The target is the very short patch repair endonuclease from Veillonellaceae.

Target sequence (residues written without a prefix): MARIRSKDTKSEIWLRKKLFAKGYRYRKNVKNVKGHPDAWFSRYNIALFIHGCFWHRHKGGRYAYMPKSRIEFWTDKFQKNVERDQTVRNELEAARIKMLIIWECMIKQMMRQEQYSDEVLNQIEDFL

Starting antibody Fv (heavy chain H: and light chain L:, each numbered sequentially): VH: QVQLVQSGAEVKKPGSSVKVSCKASGGSLSNSRVSWVRQAPGQGLEWMGGIIVILEGINYAQKFQGRVTITADESSAYMELSSLRSEDTAVYYCATDDKKTGSRAMAYWGQGTLVTVSS VL: DIQMTQSPSTLSASVGDRVTITCRASQNVDDYLAWYQQKPGKAPNLLIYKASNLYTGVPSRFSGSGSGTEFTLTISSLQPDDLATYYCQQSKKGYTFGQGTKVEVK

Modelled complex:
Amino acid sequence: MARIRSKDTKSEIWLRKKLFAKGYRYRKNVKNVKGHPDAWFSRYNIALFIHGCFWHRHKGGRYAYMPKSRIEFWTDKFQKNVERDQTVRNELEAARIKMLIIWECMIKQMMRQEQYSDEVLNQIEDFL
Amino acid sequence: QVQLVQSGAEVKKPGSSVKVSCKASGGSLSNSRVSWVRQAPGQGLEWMGGIIVILEGINYAQKFQGRVTITADESSAYMELSSLRSEDTAVYYCATDDKKTGSRAMAYWGQGTLVTVSS
Amino acid sequence: DIQMTQSPSTLSASVGDRVTITCRASQNVDDYLAWYQQKPGKAPNLLIYKASNLYTGVPSRFSGSGSGTEFTLTISSLQPDDLATYYCQQSKKGYTFGQGTKVEVK
């Protein structure tokens, strides 16, 4: 299944470089794991997903606004994306694959604020 | 100071499911690890699973894998246990860490929810 | 899964006694070890985190020691209020509780 984006974003590259620098090894953009995770940590059986806040409807995120026109179209499209995200989680859990979600707005904040970055990275490391 | 308030006691039939809620007040769950722990009558504490809320990162104890579903948002956490059996009769607790400790220890506990599974 | 074994299962002691409870992990958990107190009918309370750190508000008669696979909770001078069941818990990989130690005060 194709991802919404075909290229790595600045945020995605930054996060992956941070994890690599901390000694974590993964395969990126693996297509044979359900949901096509952005990073696959095979040693830990963990799939990492980087979600764009607009498309995946990050509640409380500043980028999850509702477009002003074609409200019915966007409502239906967003609903289907949220349902797909839940289906992917359900399928990964059934396969005993653990899942992490990092929102793009979180990565942008990590890039601006070192203390926040350290907090989030510590929580990722505690999960791995 | 975070306080955890759980949903009320439930009586369930074998084969059914139960969903216990855990609401945070006086703070947010966003930066918390939320765990679910149960205790059968006269027995010890048993960890069922937990979630790192901001990462939506979920771990289940092997014993409960496939029967338990844990979810959370910034204000509430939920645990659903399916295919209930009489041995699932227990008090179910939610618990969170205290970030000031820099540890995974469970500092804040809900009051417990008694779930009774009987024919 | 990492197994946690406590000893003794039950102990009875007099007010003023030094009480020691031990906890053994089946594999190394570093200092990812906590101790909890649970009184009848109540939720557990955190006593010790990271093997040896006293949690806020816990009386100084409680102390923890150890690392790796062997851990000890000590009550330097047992008080009537210490009637409870005590649990150790590892948090290195998932969470596992010991089976508990019931402390009775004479």
């Amino acid at each position: 299944m194709a991802r919404i984006r075909s290229k790595d974003t600045k945020s995605e590259i930054w996060l992956r470089k941070k994890l690599f620098a901390k000694g974590y090894r993964y395969r990126k953009n693996v297509k044979n794991v359900k949901g096509h995770p952005d990073a696959w940590f095979s040693r830990y059986n963990i799939a990492l997903f980087i979600h764009g806040c607009f498309w995946h409807r990050h509640k409380g995120g500043r980028y999850a606004y509702m477009p002003k026109s074609r409200i019915e179209f966007w409502t239906d499209k967003f609903q289907k994306n949220v349902e797909r995200d839940q289906t992917v989680r359900n399928e990964l859990e059934a396969a005993r694959i653990k899942m992490l979600i990092i929102w793009e707005c979180m990565i942008k904040q990590m890039m601006r604020q070192e203390q926040y970055s350290d907090e989030v990275l510590n929580q990722i490391e505690d999960f791995l | 100071q975070v306080q955890l308030v759980q949903s009320g006691a439930e009586v369930k039939k074998p084969g059914s499911s139960v969903k216990v809620s855990c609401k945070a007040s006086g703070g947010s769950l966003s930066n918390s690890r939320v765990s679910w722990v149960r205790q059968a009558p006269g027995q010890g504490l048993e960890w069922m699973g937990g979630i790192i809320v901001i990462l939506e990162g979920i771990n289940y104890a092997q014993k409960f894998q496939g029967r338990v579903t844990i979810t959370a948002d910034e204000s509430s956490a939920y645990m659903e246990l399916s295919s209930l059996r009489s041995e699932d009769t227990a008090v179910y607790y939610c618990a969170t860490d205290d970030k000031k400790t820099g540890s995974r220890a469970m500092a804040y506990w809900g009051q417990g929810t008694l779930v009774t599974v009987s024919s | 899964d990492i197994q946690m074994t406590q000893s003794p299962s039950t102990l009875s002691a007099s007010v003023g006694d030094r009480v020691t409870i031990t906890c053994r992990a089946s594999q190394n958990v570093d200092d990812y070890l906590a101790w909890y107190q649970q009184k009848p009918g109540k939720a557990p309370n955190l006593l010790i985190y990271k093997a040896s750190n006293l949690y806020t508000g816990v009386p100084s008669r409680f102390s923890g020691s150890g690392s790796g696979t062997e851990f000890t909770l000590t009550i330097s001078s047992l008080q009537p209020d210490d009637l409870a069941t005590y649990y150790c818990q590892q948090s290195k990989k998932g969470y596992t509780f010991g089976q508990g130690t019931k402390v009775e005060v004479k």

All structures and binding outcomes here are computed predictions, not measurements.

The takeaway for H:I52F is that predicted binding deteriorates. H:Ile52, in CDR-H2, rests against Gln123 and Phe127, and with phenylalanine there the model finds no reliable binding arrangement. The rigid ring may be too bulky for this spot. The starting design remains the parent.

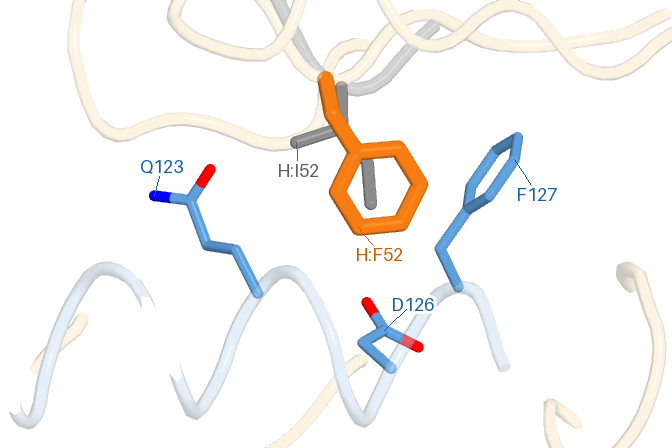
H:I52F beside Gln123, Asp126 and Phe127, with the old side chain in gray, the new one in orange and target residues in blue. Only one of the repeated predictions is pictured each time, with dashes for its possible hydrogen bonds; the discussion ignores those that don't recur across predictions.

The H:S103R variant gains predicted affinity. The CDR-H3 serine makes no lasting contact with the target, whereas arginine reaches Glu119 and forms a salt bridge. That charge pairing probably outweighs the loss of packing between H:Asn59 and Lys98. This variant becomes the parent.

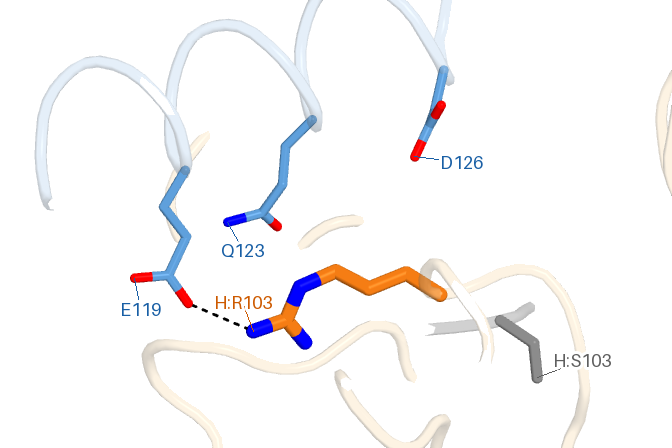
H:S103R with Glu119, Gln123 and Asp126.

The binder bearing H:L55S, H:G57T and H:G102A falls far short of the parent in the prediction. In the parent, H:Leu55 nestles among Leu100, Ile102, Gln123 and Ile124 and makes a backbone-to-backbone hydrogen bond with Ile101. H:Gly57 grazes Met99, Leu100 and Phe127, and H:Gly102 has no stable partner. The variant cannot be placed with confidence. Losing the leucine's hydrophobic surface is a plausible cause, but the mutations cannot be separated, and all are dropped.

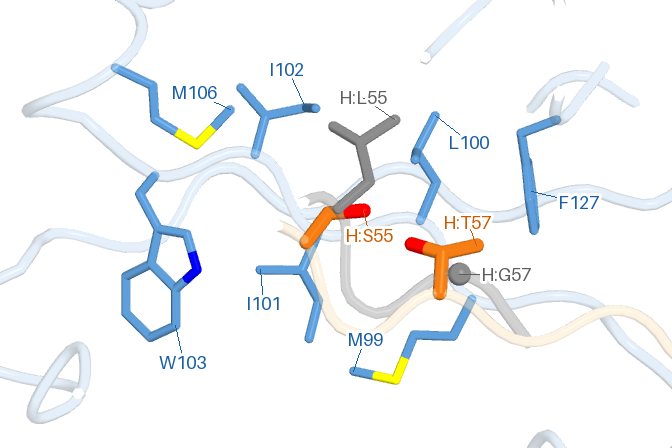
H:L55S and H:G57T with the Met99 to Trp103 stretch, Met106 and Phe127.

For H:L55Q alone, predicted binding deteriorates sharply, and again no dependable complex emerges. Glutamine is close to leucine in size, but it brings a polar amide to the greasy patch formed by Leu100, Ile102 and Ile124. Burying that amide without hydrogen-bond partners is likely to be costly. The parent keeps H:Leu55.

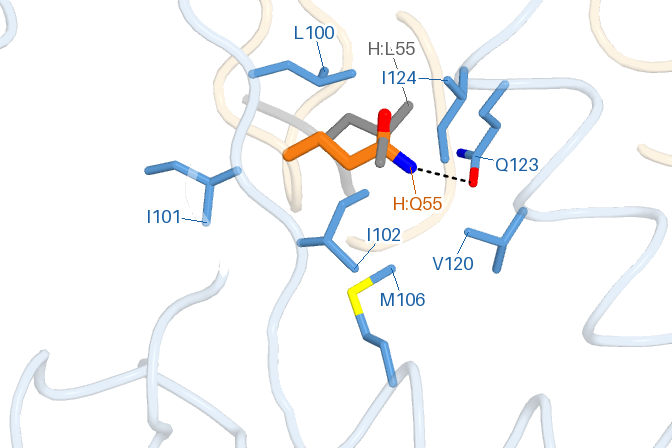
H:L55Q with Leu100, Ile101, Ile102, Gln123 and Ile124.

The H:E56I variant loses a great deal of predicted affinity. H:Glu56, in CDR-H2, forms a salt bridge with Arg89, hydrogen bonds to Trp103 and lies against Ile101. Isoleucine keeps the Ile101 contact and the hydrogen bond from its own backbone to Arg89, but offers only nonpolar contact to Trp103 and no salt bridge. Framework residue H:Gln65 also leaves Arg96. A branched hydrophobe seems ill suited to this partly polar site, and the mutation is discarded.

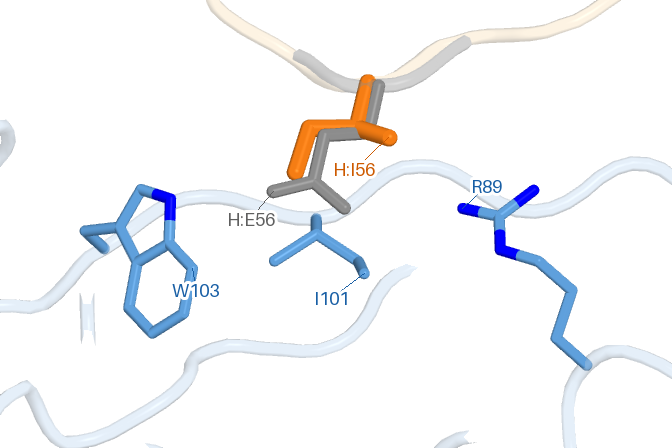
H:E56I with Arg89, Ile101 and Trp103.

The binder bearing H:R103K is predicted to perform like the parent. Lysine gives up the Glu119 salt bridge and lies along Gln123 and Asp126 instead. This suggests that a long, positive side chain near the acidic helix matters more than any particular pairing. With nothing gained, arginine stays.

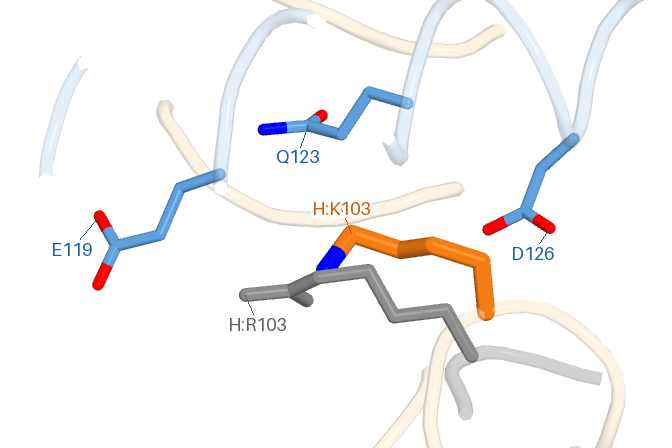
H:R103K with Glu119, Gln123 and Asp126.

With H:I54L, H:L55V and H:N59G together, predicted binding holds steady. Isoleucine at H:54 touches only Met106, while leucine adds Tyr116 and Gln123. H:Val55 retains Leu100, Ile102, Gln123 and the backbone bond to Ile101, but no longer reaches Ile124. Both new residues hydrogen bond to Gln123 through their backbones. H:Gly59 loses the asparagine's hydrogen bond to Lys98 and just brushes Phe127.

Elsewhere, H:Ser30, H:Asn31 and H:Ile52 pick up contacts with the helix, while H:Glu56 loses its backbone bond to Arg89 and H:Arg104 its salt bridge to Asp126. Gains and losses appear to cancel, and a smaller hydrophobe at H:55 is tolerated, at least in this company. The parent is unchanged.

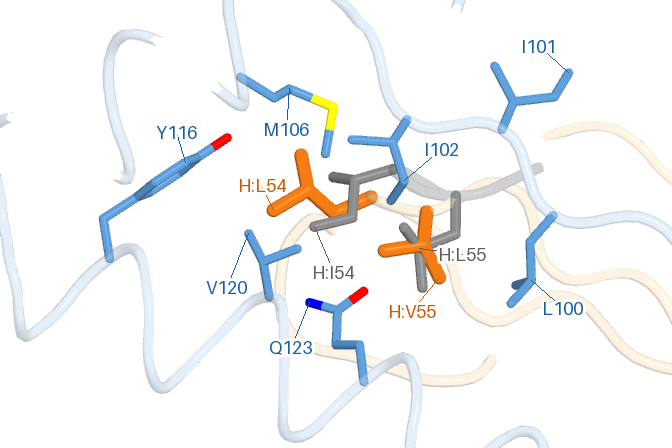
H:L55V and H:I54L with Leu100, Ile102, Met106, Tyr116 and Gln123.

The variant combining H:I54L, H:G57A and L:N53S gains predicted affinity. H:Leu54 keeps the Met106 contact and adds Gln123. Where glycine only skims the surface, the methyl group of H:Ala57 settles against Leu100 and Phe127. Position L:53, in CDR-L2, has no consistent target contact before or after. Snugger CDR-H2 packing is the likely explanation, though no single mutation can take the credit. All three pass into the new parent.

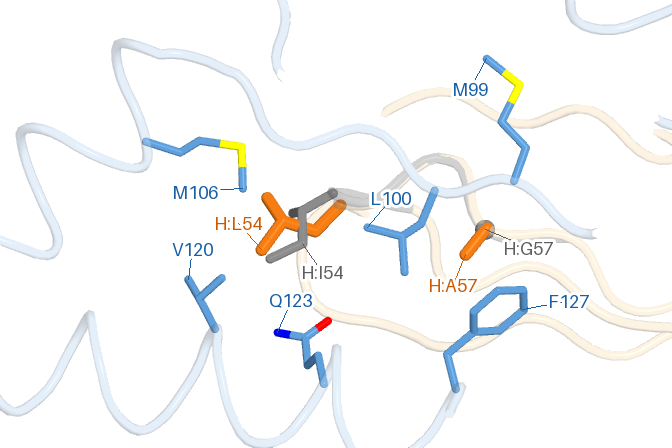
H:I54L and H:G57A with Leu100, Met106, Gln123 and Phe127.

The binder bearing H:E56K matches the parent in the prediction, despite the reversed charge. In this parent, the glutamate already lacks its salt bridge to Arg89. Lysine preserves the backbone bond to Arg89 and the Ile101 contact but loses the Trp103 hydrogen bond, while H:Leu55 gains contact with Ile102. Taken with the isoleucine result, this suggests that a long, flexible side chain with a polar tip matters more than a negative charge. Glutamate is retained.

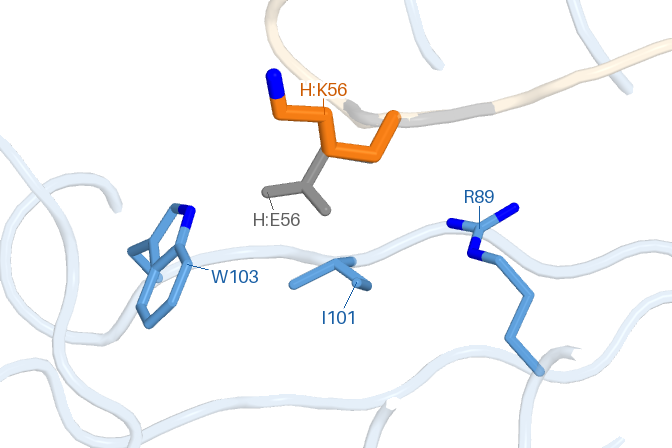
H:E56K with Arg89, Ile101 and Trp103.

The takeaway for H:A57N is a steep drop in predicted binding. The alanine fits against Leu100 and Phe127, whereas the asparagine variant has no well-defined docking position. Its larger, polar side chain probably cannot be accommodated against these hydrophobic residues. Alanine stays.

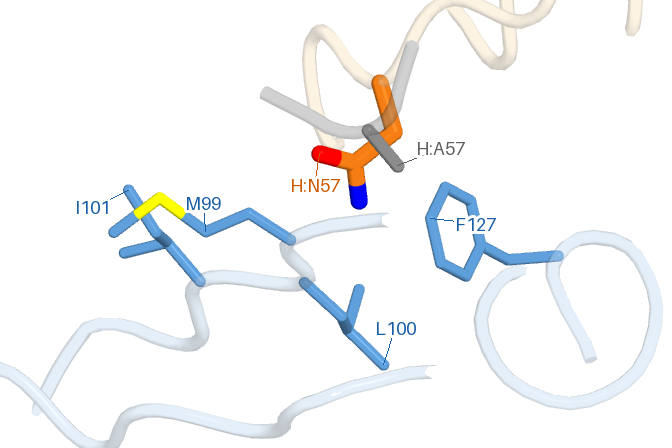
H:A57N with Met99, Leu100, Ile101 and Phe127.

The variant carrying H:I52T, H:L54E and H:R104G loses much of its predicted affinity. In the parent, H:Ile52 meets Gln123 and Phe127, H:Leu54 meets Met106 and Gln123, and H:Arg104 lightly touches Glu125 and Asp126. After the mutations, the model cannot settle on a complex. Making both hydrophobes polar and shifting the charge toward negative near an acidic helix could each do harm, but their shares are unknown. None is kept.

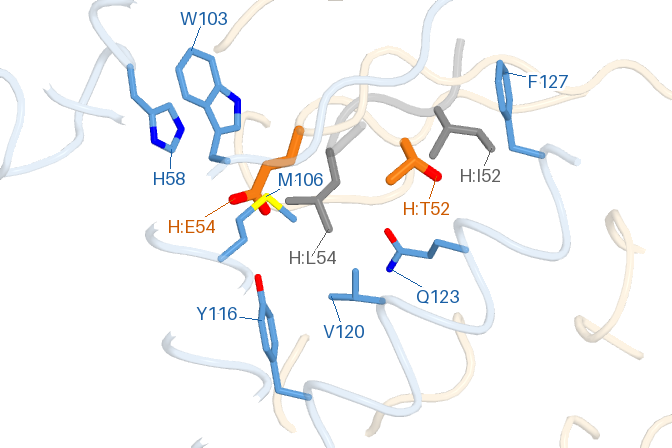
H:L54E and H:I52T with Met106, Tyr116, Val120, Gln123 and Phe127.

The binder bearing H:N59S is predicted to outperform the parent. Asparagine and serine at this CDR-H2 position both make only glancing contact with Lys98 and Phe127, so the local contacts do not explain the gain. Elsewhere, H:Ile52 comes to rest against Asp126, and H:Arg103 forms a salt bridge with the same residue. The smaller side chain may let the binder sit a little better on the helix. This variant becomes the parent.

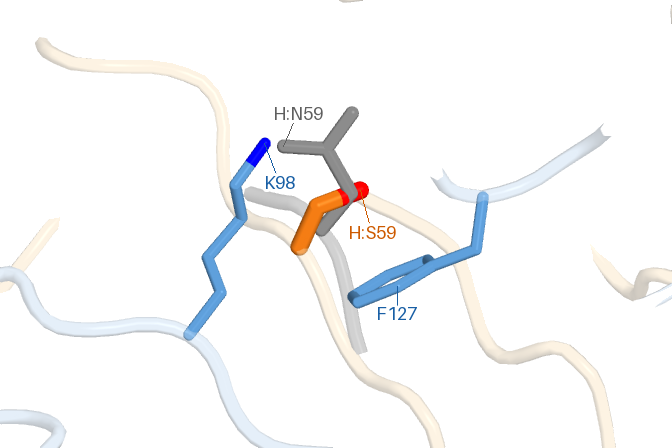
H:N59S with Lys98 and Phe127.

With H:D97P, L:D31N and L:Y95F, predicted binding holds steady. These positions lie in CDR-H3, CDR-L1 and CDR-L3, respectively, and none engages the target consistently in either form. H:Arg104 loses a salt bridge to Asp126, with no clear net cost. The mutations are not carried forward.

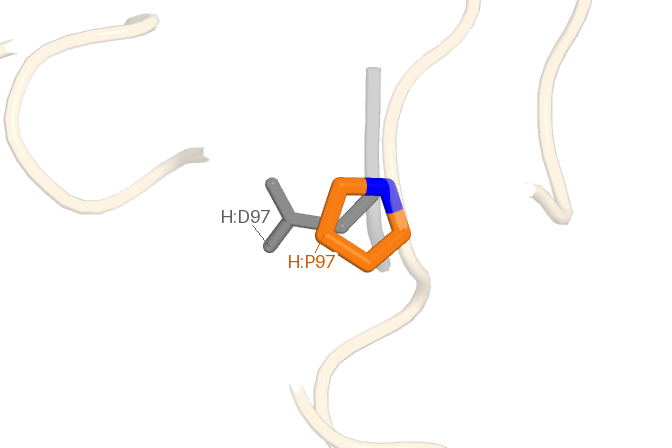
H:D97P, with no target residue close enough to be drawn.

The H:A57M variant suffers a large loss of predicted affinity. Alanine's contacts with Leu100 and Phe127 give way to a complex too uncertain to interpret. Methionine is hydrophobic, yet it fares as poorly as asparagine, which points to size as the main constraint here. The parent keeps alanine.

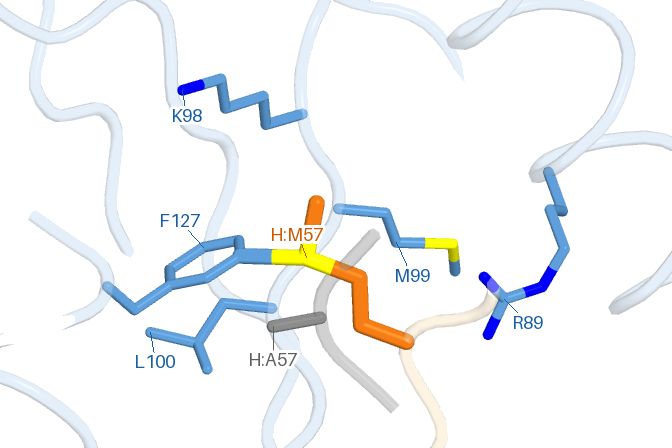
H:A57M with Arg89, Lys98, Met99, Leu100 and Phe127.

The binder bearing H:I52F, now made on the current parent, underperforms it by a wide predicted margin. This time the complex can be modelled, and phenylalanine touches Gln123, Asp126 and Phe127 just as isoleucine does. Its neighbors rearrange, however. H:Leu54 trades Met106 for Tyr116 and Val120, H:Asn31 loses its hydrogen bond to Gln123 as the H:Ser30 backbone gains one, and H:Arg33 lets go of the Asp126 backbone. The ring appears to push the surrounding loops out of place, consistent with excess bulk in both backgrounds. Isoleucine stays.

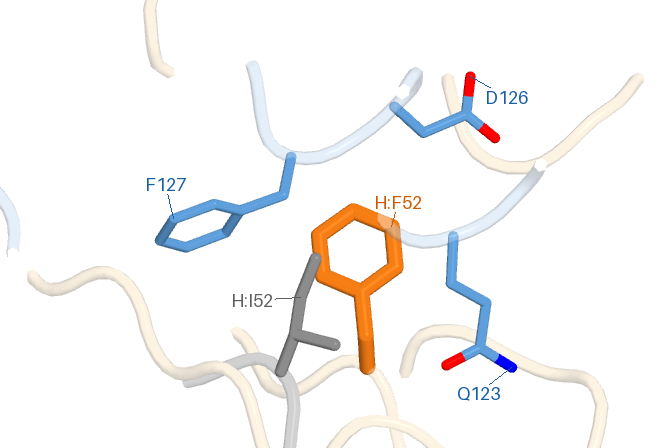
H:I52F with Gln123, Asp126 and Phe127.

For H:R104A, predicted binding deteriorates. In this parent, the CDR-H3 arginine lies against Asp126, forms a salt bridge with it and hydrogen bonds to the Glu125 backbone. Alanine keeps none of this. H:Arg33 switches from the Asp126 backbone to a salt bridge with its side chain, but H:Asn31 loses its bond to Gln123 and H:Ile52 slips off Asp126. The arginine seems to help hold this end of the helix, and it is retained.

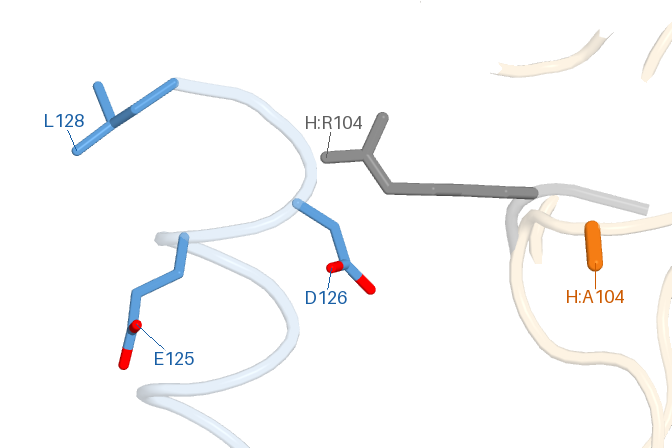
H:R104A with Glu125, Asp126 and Leu128.

The variant with H:N31K, H:R104N and L:G94L loses predicted affinity. In CDR-H1, H:Lys31 replaces the asparagine's hydrogen bond to Gln123 with one from its backbone, and it forms a salt bridge with Glu119 as H:Arg103 loses its own. H:Asn104 abandons Glu125 and Asp126, and L:94 stays out of steady contact. As with H:R104A, H:Arg33 switches to a salt bridge and H:Ile52 leaves Asp126. The resemblance suggests that removing H:Arg104 contributes, although the other mutations may too. The parent stands.

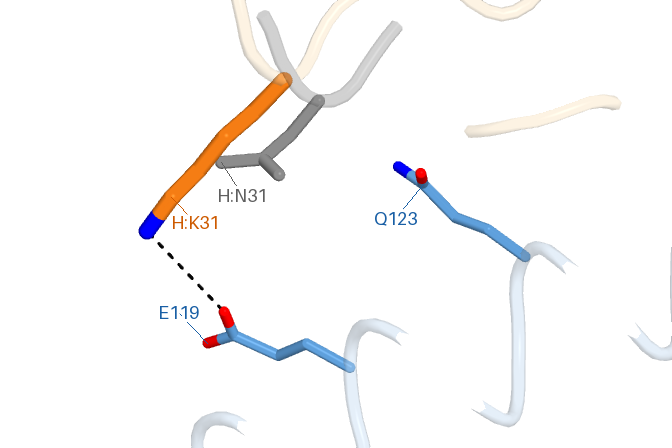
H:N31K with Glu119 and Gln123.

The best design overall is the H:N59S variant, which also carries H:S103R, H:I54L, H:G57A and L:N53S. It is predicted to bind far better than the starting design, and its modelled interface is moderately confident.

Final sequence: VH: QVQLVQSGAEVKKPGSSVKVSCKASGGSLSNSRVSWVRQAPGQGLEWMGGIIVLLEAISYAQKFQGRVTITADESSAYMELSSLRSEDTAVYYCATDDKKTGRRAMAYWGQGTLVTVSS VL: DIQMTQSPSTLSASVGDRVTITCRASQNVDDYLAWYQQKPGKAPNLLIYKASSLYTGVPSRFSGSGSGTEFTLTISSLQPDDLATYYCQQSKKGYTFGQGTKVEVK

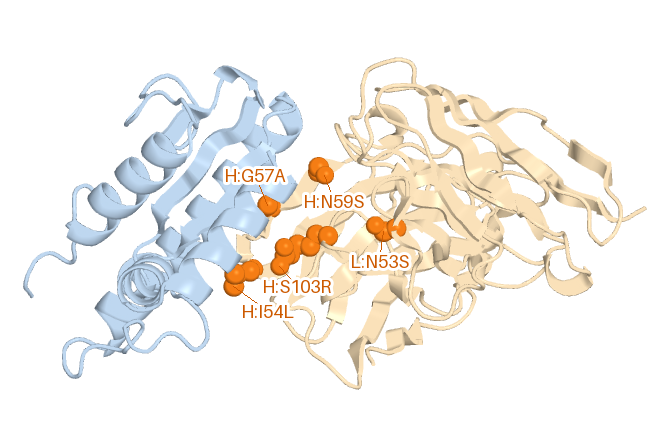
The whole final complex, with the target in pale blue, the binder in pale orange and the side chains that differ from the start as orange spheres.

Against this target, the predictions favor an interface carried by the heavy chain, with CDR-H2 covering the hydrophobic surface between the Leu100 to Ile102 strand and the helix bearing Gln123, Ile124 and Phe127. They favor aliphatic side chains there: isoleucine at H:52, leucine or isoleucine at H:54, and leucine at H:55, whose backbone pairs with Ile101. H:56 suits a long side chain with a polar tip, H:57 a residue no larger than alanine, and H:59 a small one such as serine.

Along the acidic face of the helix, at Glu119, Glu125 and Asp126, they favor long, positive side chains: arginine or lysine at H:103 and arginine at H:104. H:Asn31 and H:Arg33 add hydrogen bonds to Gln123 and the Asp126 backbone. The predictions argue against phenylalanine at H:52, polar residues at H:55, isoleucine at H:56, added bulk at H:57 and short, uncharged replacements for H:Arg104.